# Recognition of a BlaI/MecI/CopY family regulator by a nanobody

The target was a BlaI/MecI/CopY family transcriptional regulator, or possibly one domain of it, from unclassified Candidatus Bathyarchaeota: MSTSIQTLTQTKVKVLQPSEPTGRKEEYPTLSLPPNASCPDVIVELLKTDWGRKAPRTLNEIMEAMKLNALHYPKGTVSGRLADMTKKGVLRRIQTERGYGYILIKP

The starting binder was a 117-residue nanobody: QVQLQESGGGLVQPGGSLRLSCAASGSDLRNVWIGWYRQAPGKQREPVAISLPGGSKSYAEPVKGRFTISRDNAQNKVYLQMNSLKPEDTAVYYCWLLDVEKFYESWGQGTQVTVSS

In silico complex, binder last:
């Protein structure tokens, strides 16, 4: 039977560790998807959220939303899927100040 | 079902101005994306200006600073003020609406804008 007691003497060490901004993830959606979700399905679910409906979302924003939901696809895969889905009329590409953004036309 | 009716097209000299209007029926504009596309002869239809529900606006690069989109949610209308018109602005202009909750897209019939001496 043993217990670790290792705290309490760590005072006065000031390490710069800024707390994460409180609103960092309030802007990005939280998805509830199975771990084997396909890239196109994830794109559709992201763009169906309030986050996706409020503005056209760029490749970089979509990639960040995926990362924050622990969903990982190569950049070329996501970019290729966005282009294919746009060609098929599932998405519309719109010019923004941050570059091209995408909106969902048909889920 | 949403119906869109454009008006305000016509013939104008280079440097002139036109104001397009689009009246929407059958939808509340407060929660839709609405705006304008255009199609020149032999070209693909392209976005021109789009108004988002929160008041944000997006413009195609060739029209920035010359065109202004506005909406009147109370009257279910959207407008495109086109200033400093150029011959390359000659096209059929289409009102476009997307209801992002129902994923319903609608197009107007189009109005011709011709910029020519």
């Amino acid at each position: 039977m043993s217990t670790s007691i290792q705290t309490l003497t760590q005072t006065k060490v000031k390490v710069l560790q800024p707390s994460e901004p409180t609103g960092r993830k309030e802007e990005y959606p939280t998805l509830s998807l199975p771990p084997n979700a396909s890239c196109p399905d994830v794109i559709v679910e992201l763009l169906k959220t309030d986050w996706g409906r409020k503005a056209p979302r760029t490749l970089n924003e979509i990639m960040e939303a995926m990362k924050l939901n622990a969903l990982h696809y190569p950049k070329g895969t996501v970019s290729g899927r966005l282009a294919d889905m746009t060609k098929k009329g599932v998405l519309r590409r719109i010019q923004t100040e941050r570059g091209y953004g995408y909106i969902l036309i048909k889920p | 079902q949403v119906q869109l009716q454009e008006s305000g097209g016509g013939l104008v000299q280079p440097g002139g101005s036109l104001r397009l209007s689009c009246a929407a029926s059958g939808s509340d504009l407060r929660n839709v994306w609405i705006g304008w596309y255009r199609q020149a002869p032999g070209k693909q239809r392209e976005p021109v200006a789009i108004s988002l529900p929160g008041g944000s606006k997006s413009y195609a690069e060739p029209v920035k600073g010359r065109f202004t989109i506005s909406r009147d949610n109370a009257q279910n209308k959207v407008y495109l003020q086109m200033n400093s018109l150029k011959p390359e602005d000659t096209a059929v202009y289409y009102c476009w609406l997307l209801d992002v909750e129902k994923f319903y897209e609608s197009w107007g019939q189009g109005t011709q804008v011709t910029v020519s001496s």

The site comprised the target's Lys48, its helix and loop from Gly52 to Pro56, and the strand and loop segments Arg92 to Thr96 and Ile103 to Pro107. Numbering runs sequentially along each chain, without an antibody scheme. Every structure and every verdict on binding here was computed rather than measured.

1. In the model, L52V/E105Q appeared to leave the nanobody worse at binding than the starting design, the first lead. Binder Leu52 had rested on target Pro56, and binder Glu105 had formed a salt bridge with target Arg92. Shortening one and neutralizing the other could each have been costly, but the variant could not be placed reliably and the effects were not separable.

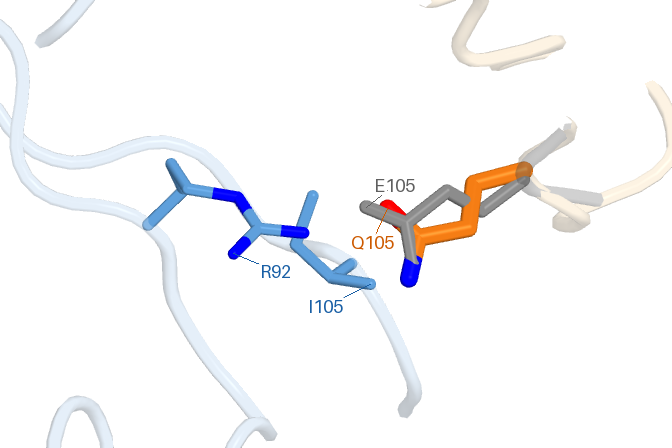
E105Q, overlaid on the earlier pose near target Arg92 and Ile105, with the old side chain gray, the new one orange and target residues blue. Throughout, dashed lines are the polar contacts of just the one model drawn; only those that persist from model to model count as bonds in the text.

2. Given W96L, the nanobody was predicted to bind worse than the current lead. Its Trp96, in CDR3, had only grazed target Arg92 and Ile103, and the variant's position was uncertain, so the contacts did not explain the loss.

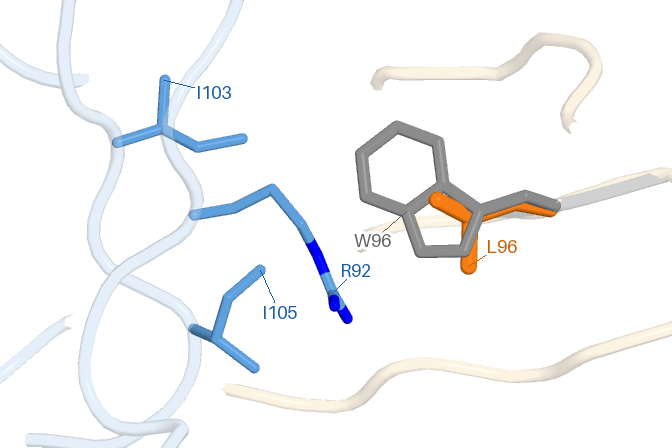
W96L, overlaid on the earlier pose near target Arg92, Ile103 and Ile105.

3. With V100L, the model expected diminished binding. Val100, in the binder's CDR3, had lain against target Arg53. The longer leucine may have fitted poorly there, though no dependable structure emerged to show it.

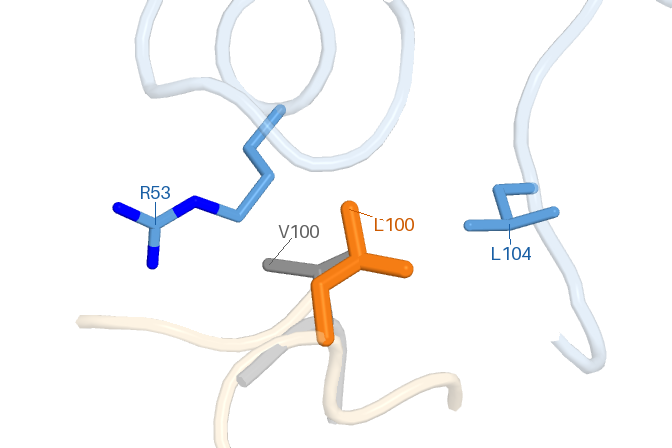
V100L, overlaid on the earlier pose near target Arg53 and Leu104.

4. In the model, L52Y appeared to make a poorer binder. Leu52, in the binder's CDR2, had offered target Pro56 a nonpolar partner. A bulky phenol may have been hard to accommodate, but the variant's arrangement was unresolved.

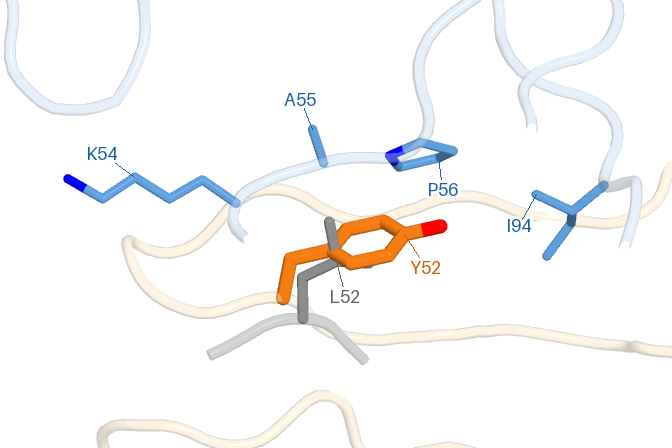
L52Y beside target Lys54, Ala55, Pro56 and Ile94.

5. Given F103V, the nanobody was predicted to bind less well. Phe103, in its CDR3, had spanned target Lys48, Leu104 and Pro107. No trustworthy pose was obtained, but valine was probably too short to cover that surface.

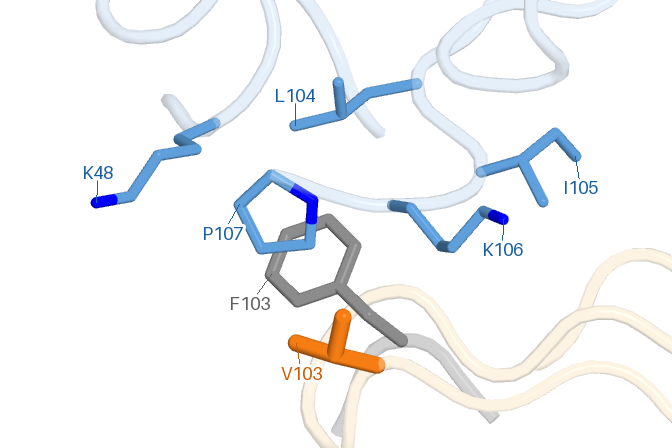
F103V, overlaid on the earlier pose near target Lys48, Leu104 and Pro107.

6. With L52N, the model expected weaker binding, and the starting design remained the lead. A polar amide replaced the binder's leucine beside target Pro56, and the complex was poorly defined. Taken with the tyrosine and, less directly, the valine result, this suggested that both the shape and the nonpolar character of leucine mattered.

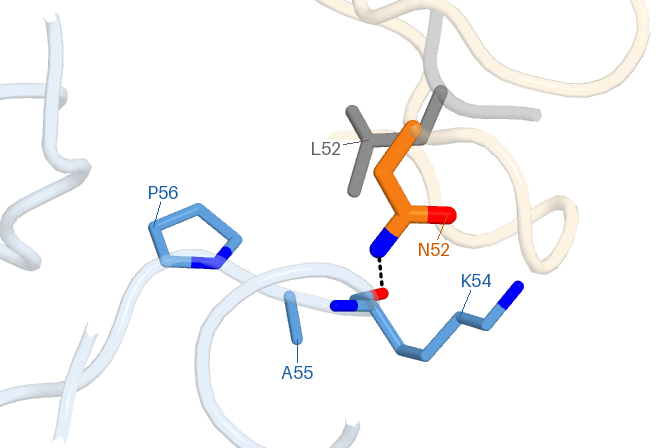
L52N beside target Lys54, Ala55 and Pro56.

7. In the model, S58L appeared to leave the nanobody far better at binding, and this design became the current lead. Ser58, in the binder's CDR2, had made a hydrogen bond to the backbone of target Gln95, whereas leucine settled against target Pro56. Binder Trp33 also lost contact with target Ile94. Covering the proline ring plausibly repaid more than a hydrogen bond for which water could compete.

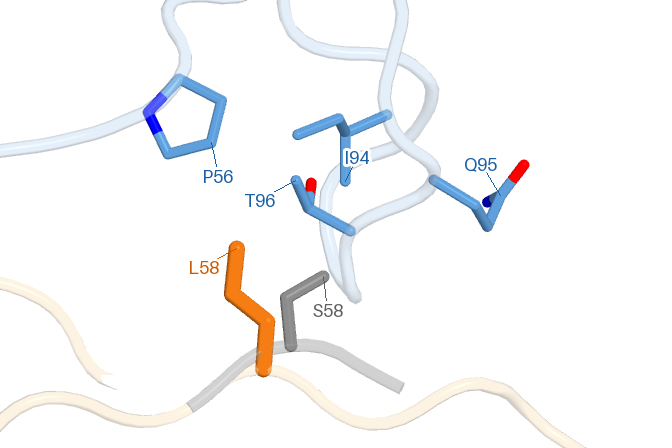
S58L among target Pro56, Ile94, Gln95 and Thr96.

8. Given F103L, the nanobody was predicted to bind far worse than the current lead. Leucine kept the phenylalanine's contacts with target Leu104 and Pro107 but no longer reached Lys48. As with valine, being nonpolar seemed insufficient without the breadth of the ring.

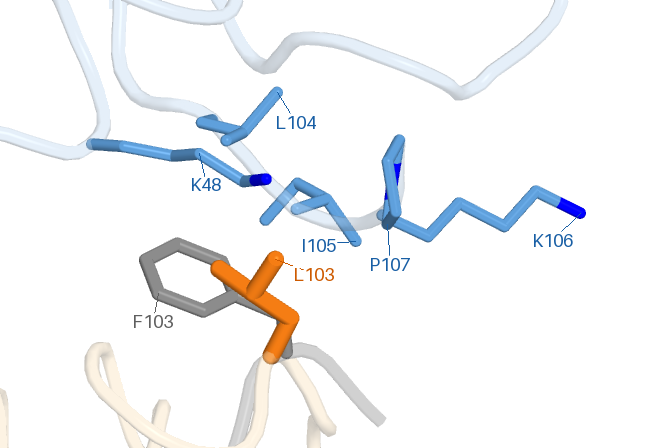
F103L beside target Lys48, Leu104 and Pro107.

9. With E105I, the model expected greatly diminished binding. Isoleucine could not preserve the salt bridge from binder Glu105 to target Arg92, and the variant found no convincing placement. This single replacement pointed to a need for the carboxylate more directly than design 1 had.

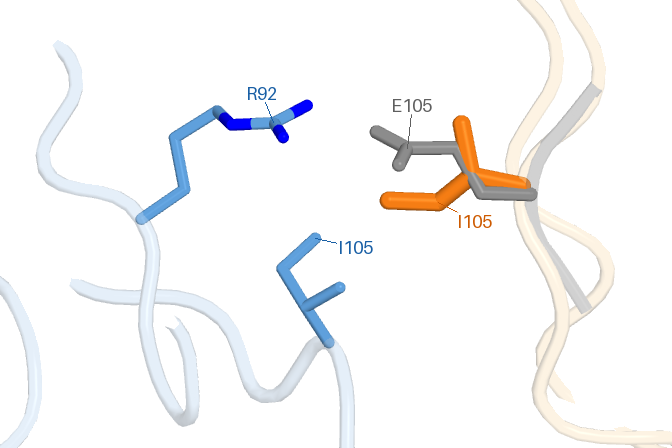
E105I, overlaid on the earlier pose near target Arg92 and Ile105.

10. In the model, W33Y/L98F appeared to make a better binder, and both replacements joined S58L in the current lead. In CDR1, Tyr33 kept the tryptophan's packing against target Ala55, Pro56 and Ile103, but hydrogen-bonded to the backbone of Ala55 instead of Arg53. In CDR3, Phe98 covered target Ile103 and Ile105, where leucine in the preceding lead had met only Ile105. Binder Leu52 gained contact with target Ala55 and Pro56, and binder Leu58 with target Thr96, while binder Phe103 parted from target Lys48. A closer nonpolar fit was a reasonable explanation, though neither replacement could be credited alone.

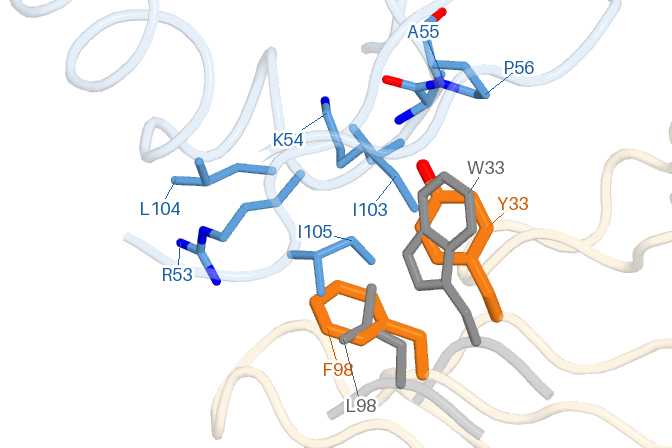
W33Y/L98F beside target Arg53, Ala55, Pro56, Ile103 and Ile105.

11. Given Y33F, the nanobody was predicted to bind worse. The ring still lay against target Ala55, Pro56 and Ile103, but the hydrogen bond to the Ala55 backbone was gone. Because only a hydroxyl had been removed, the comparison suggested that this group contributed in its own right.

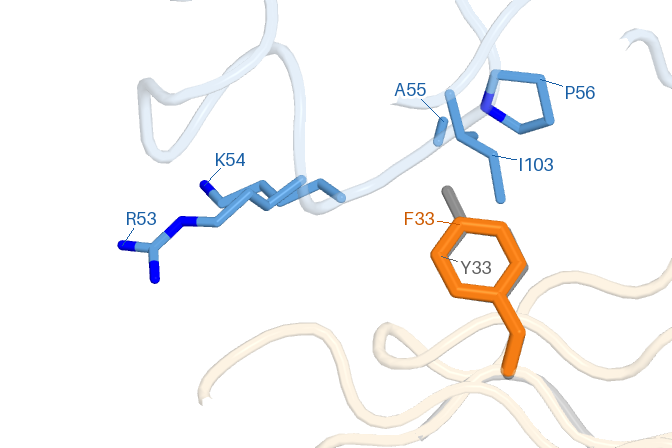
Y33F, with the old binder overlaid on the new pose near target Ala55, Pro56 and Ile103.

12. With V100L, now made in the current lead, the model expected diminished binding. Leucine touched target Arg53 as valine had, and binder Tyr33 even gained a hydrogen bond to that residue's backbone. The result agreed with design 3, but the contacts did not account for it.

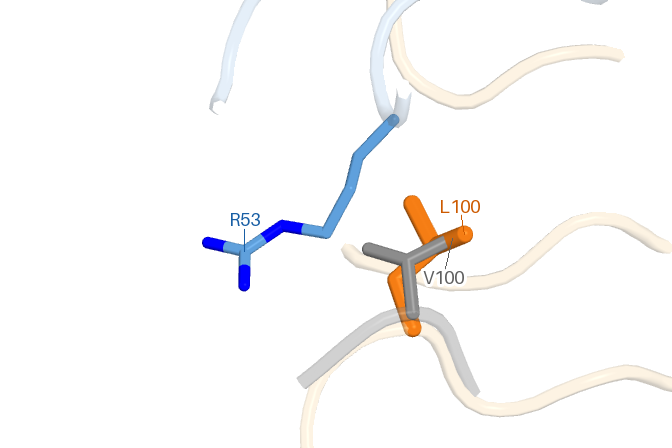
V100L beside target Arg53.

13. In the model, V100S appeared to improve binding, and it was carried into the current lead. Serine retained valine's contact with target Arg53 and added a hydrogen bond to its backbone. Binder Tyr33 also gained packing and a backbone hydrogen bond with that arginine. Since the tyrosine's bond had appeared with leucine too, the likelier advantages were serine's own bond and the closer fit a small side chain could allow.

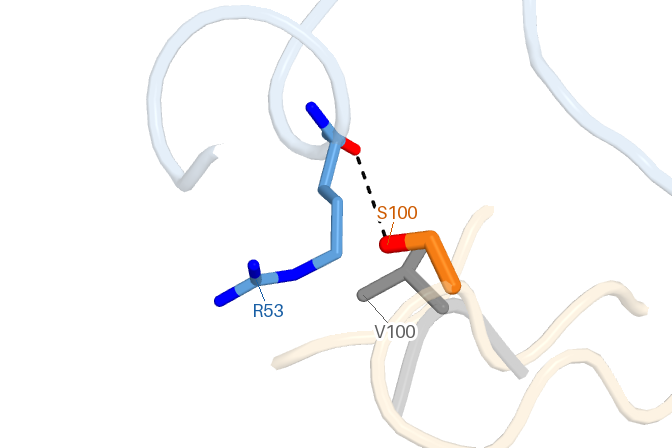
V100S beside target Arg53.

14. Given Y33W/F98L, which restored two starting residues, the nanobody was predicted to bind worse than the current lead. Tryptophan bonded to the target backbone at Arg53 but not at Ala55, and leucine touched target Ile105 but not Ile103. The binder's Leu52, Pro53 and Leu58 also lost contact with the target's Pro56, Lys54 and Thr96, respectively. The tyrosine and phenylalanine, taken together, thus seemed to help seat CDR2.

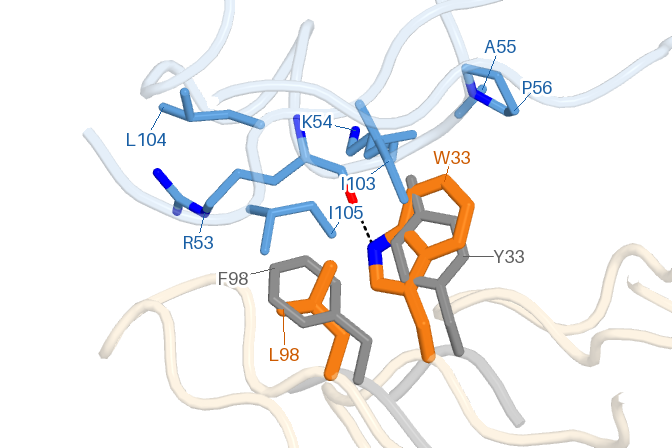
Y33W/F98L beside target Arg53, Ala55, Pro56, Ile103 and Ile105.

15. With Y33V, the model expected much weaker binding. Tyrosine had bonded to the target backbone at Arg53 and Ala55 and pressed against Arg53, Pro56 and Ile103, whereas valine made no persistent contact. Binder Pro53 and Trp96 drew away from target Lys54 and Ile103, respectively, and binder Ser100 lost its hydrogen bond. The spread of these losses suggested that the aromatic side chain anchored its neighbors.

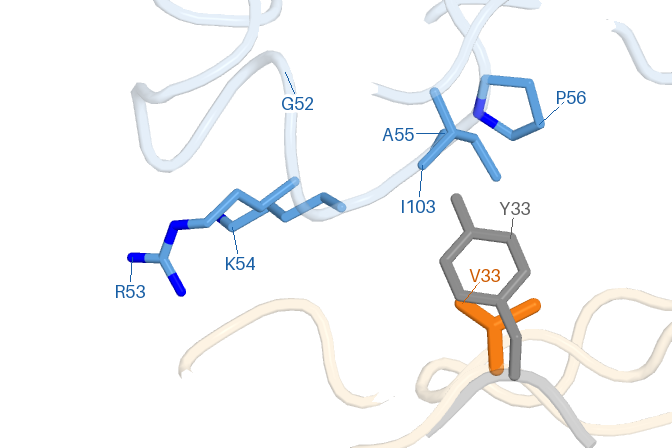
Y33V beside target Gly52 to Pro56 and Ile103.

16. In the model, L58E appeared to leave binding about the same, and the current lead was kept. Glutamate gave up leucine's contact with target Pro56, still touched Thr96 and hydrogen-bonded to the backbone of target Glu97. Binder Trp96 gained contact with target Arg92. The new interactions may have offset the lost packing, implying that reach beyond that of serine mattered more here than strict hydrophobicity.

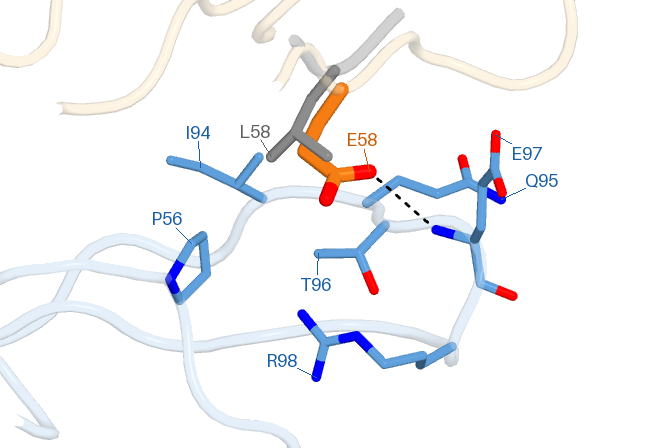
L58E among target Pro56, Thr96 and Glu97.

17. Given F98L/F103Y, the nanobody was predicted to bind far worse. Its Leu98 still met target Ile103 and Ile105. Its Tyr103 kept target Leu104 and Pro107 and added Ile105, but lacked the phenylalanine's contacts with target Lys48 and Arg53. Binder Leu58 left target Pro56 and binder Trp96 left target Ile103, while binder Glu101 reached target Arg53. An awkward hydroxyl at binder position 103, reduced bulk at 98, or both could have been responsible.

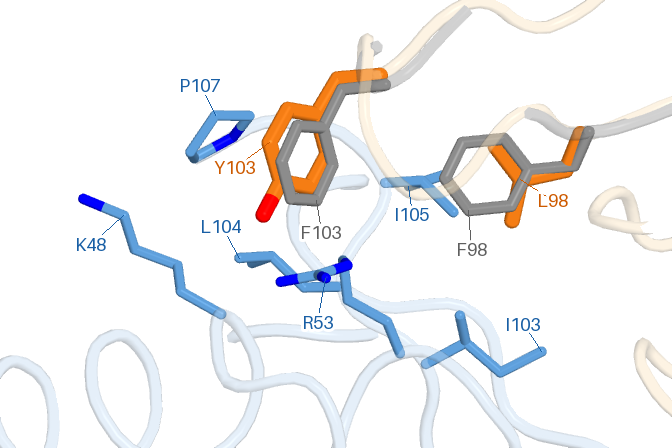
F98L/F103Y beside target Lys48, Arg53, Ile103, Leu104, Ile105 and Pro107.

Design 13 was the best overall, carrying W33Y/S58L/L98F/V100S. It had a confidently modelled interface and was predicted to bind far better than the start. Its sequence was: QVQLQESGGGLVQPGGSLRLSCAASGSDLRNVYIGWYRQAPGKQREPVAISLPGGSKLYAEPVKGRFTISRDNAQNKVYLQMNSLKPEDTAVYYCWLFDSEKFYESWGQGTQVTVSS

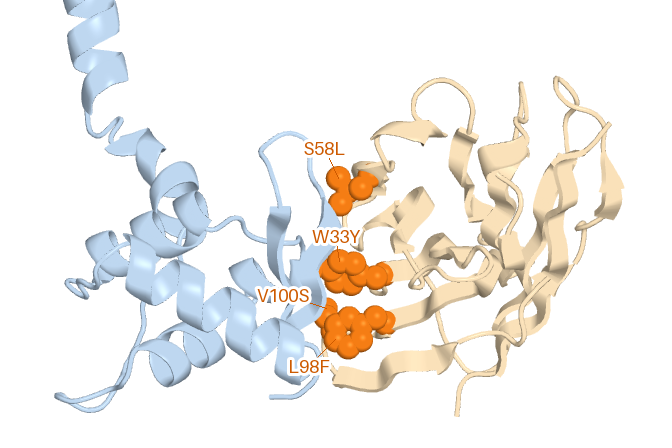
The final complex, with the target pale blue, the binder pale orange and side chains that differ from the start as orange spheres.

The predictions favored a binder that covered the target's nonpolar Pro56, Ile103 and Ile105 while hydrogen-bonding to its backbone at Arg53 and Ala55. Tyrosine at binder position 33 served both purposes, and removing its hydroxyl was costly, exchanging it for valine much more so. Phenylalanine at 98 was favored alongside it, though never tested alone. Binder position 100 preferred a small hydrogen-bonding serine to valine, and valine to leucine. Position 58 did far better with leucine than serine, and accepted glutamate about as well as leucine.

The predictions also favored keeping the binder's Leu52 against target Pro56, its Phe103 across target Lys48, Leu104 and Pro107, its acidic Glu105 opposite target Arg92, and its Trp96 despite modest contact. They argued against tyrosine or asparagine at binder position 52, leucine at 96, smaller aliphatic side chains at 103, and loss of the charge at 105.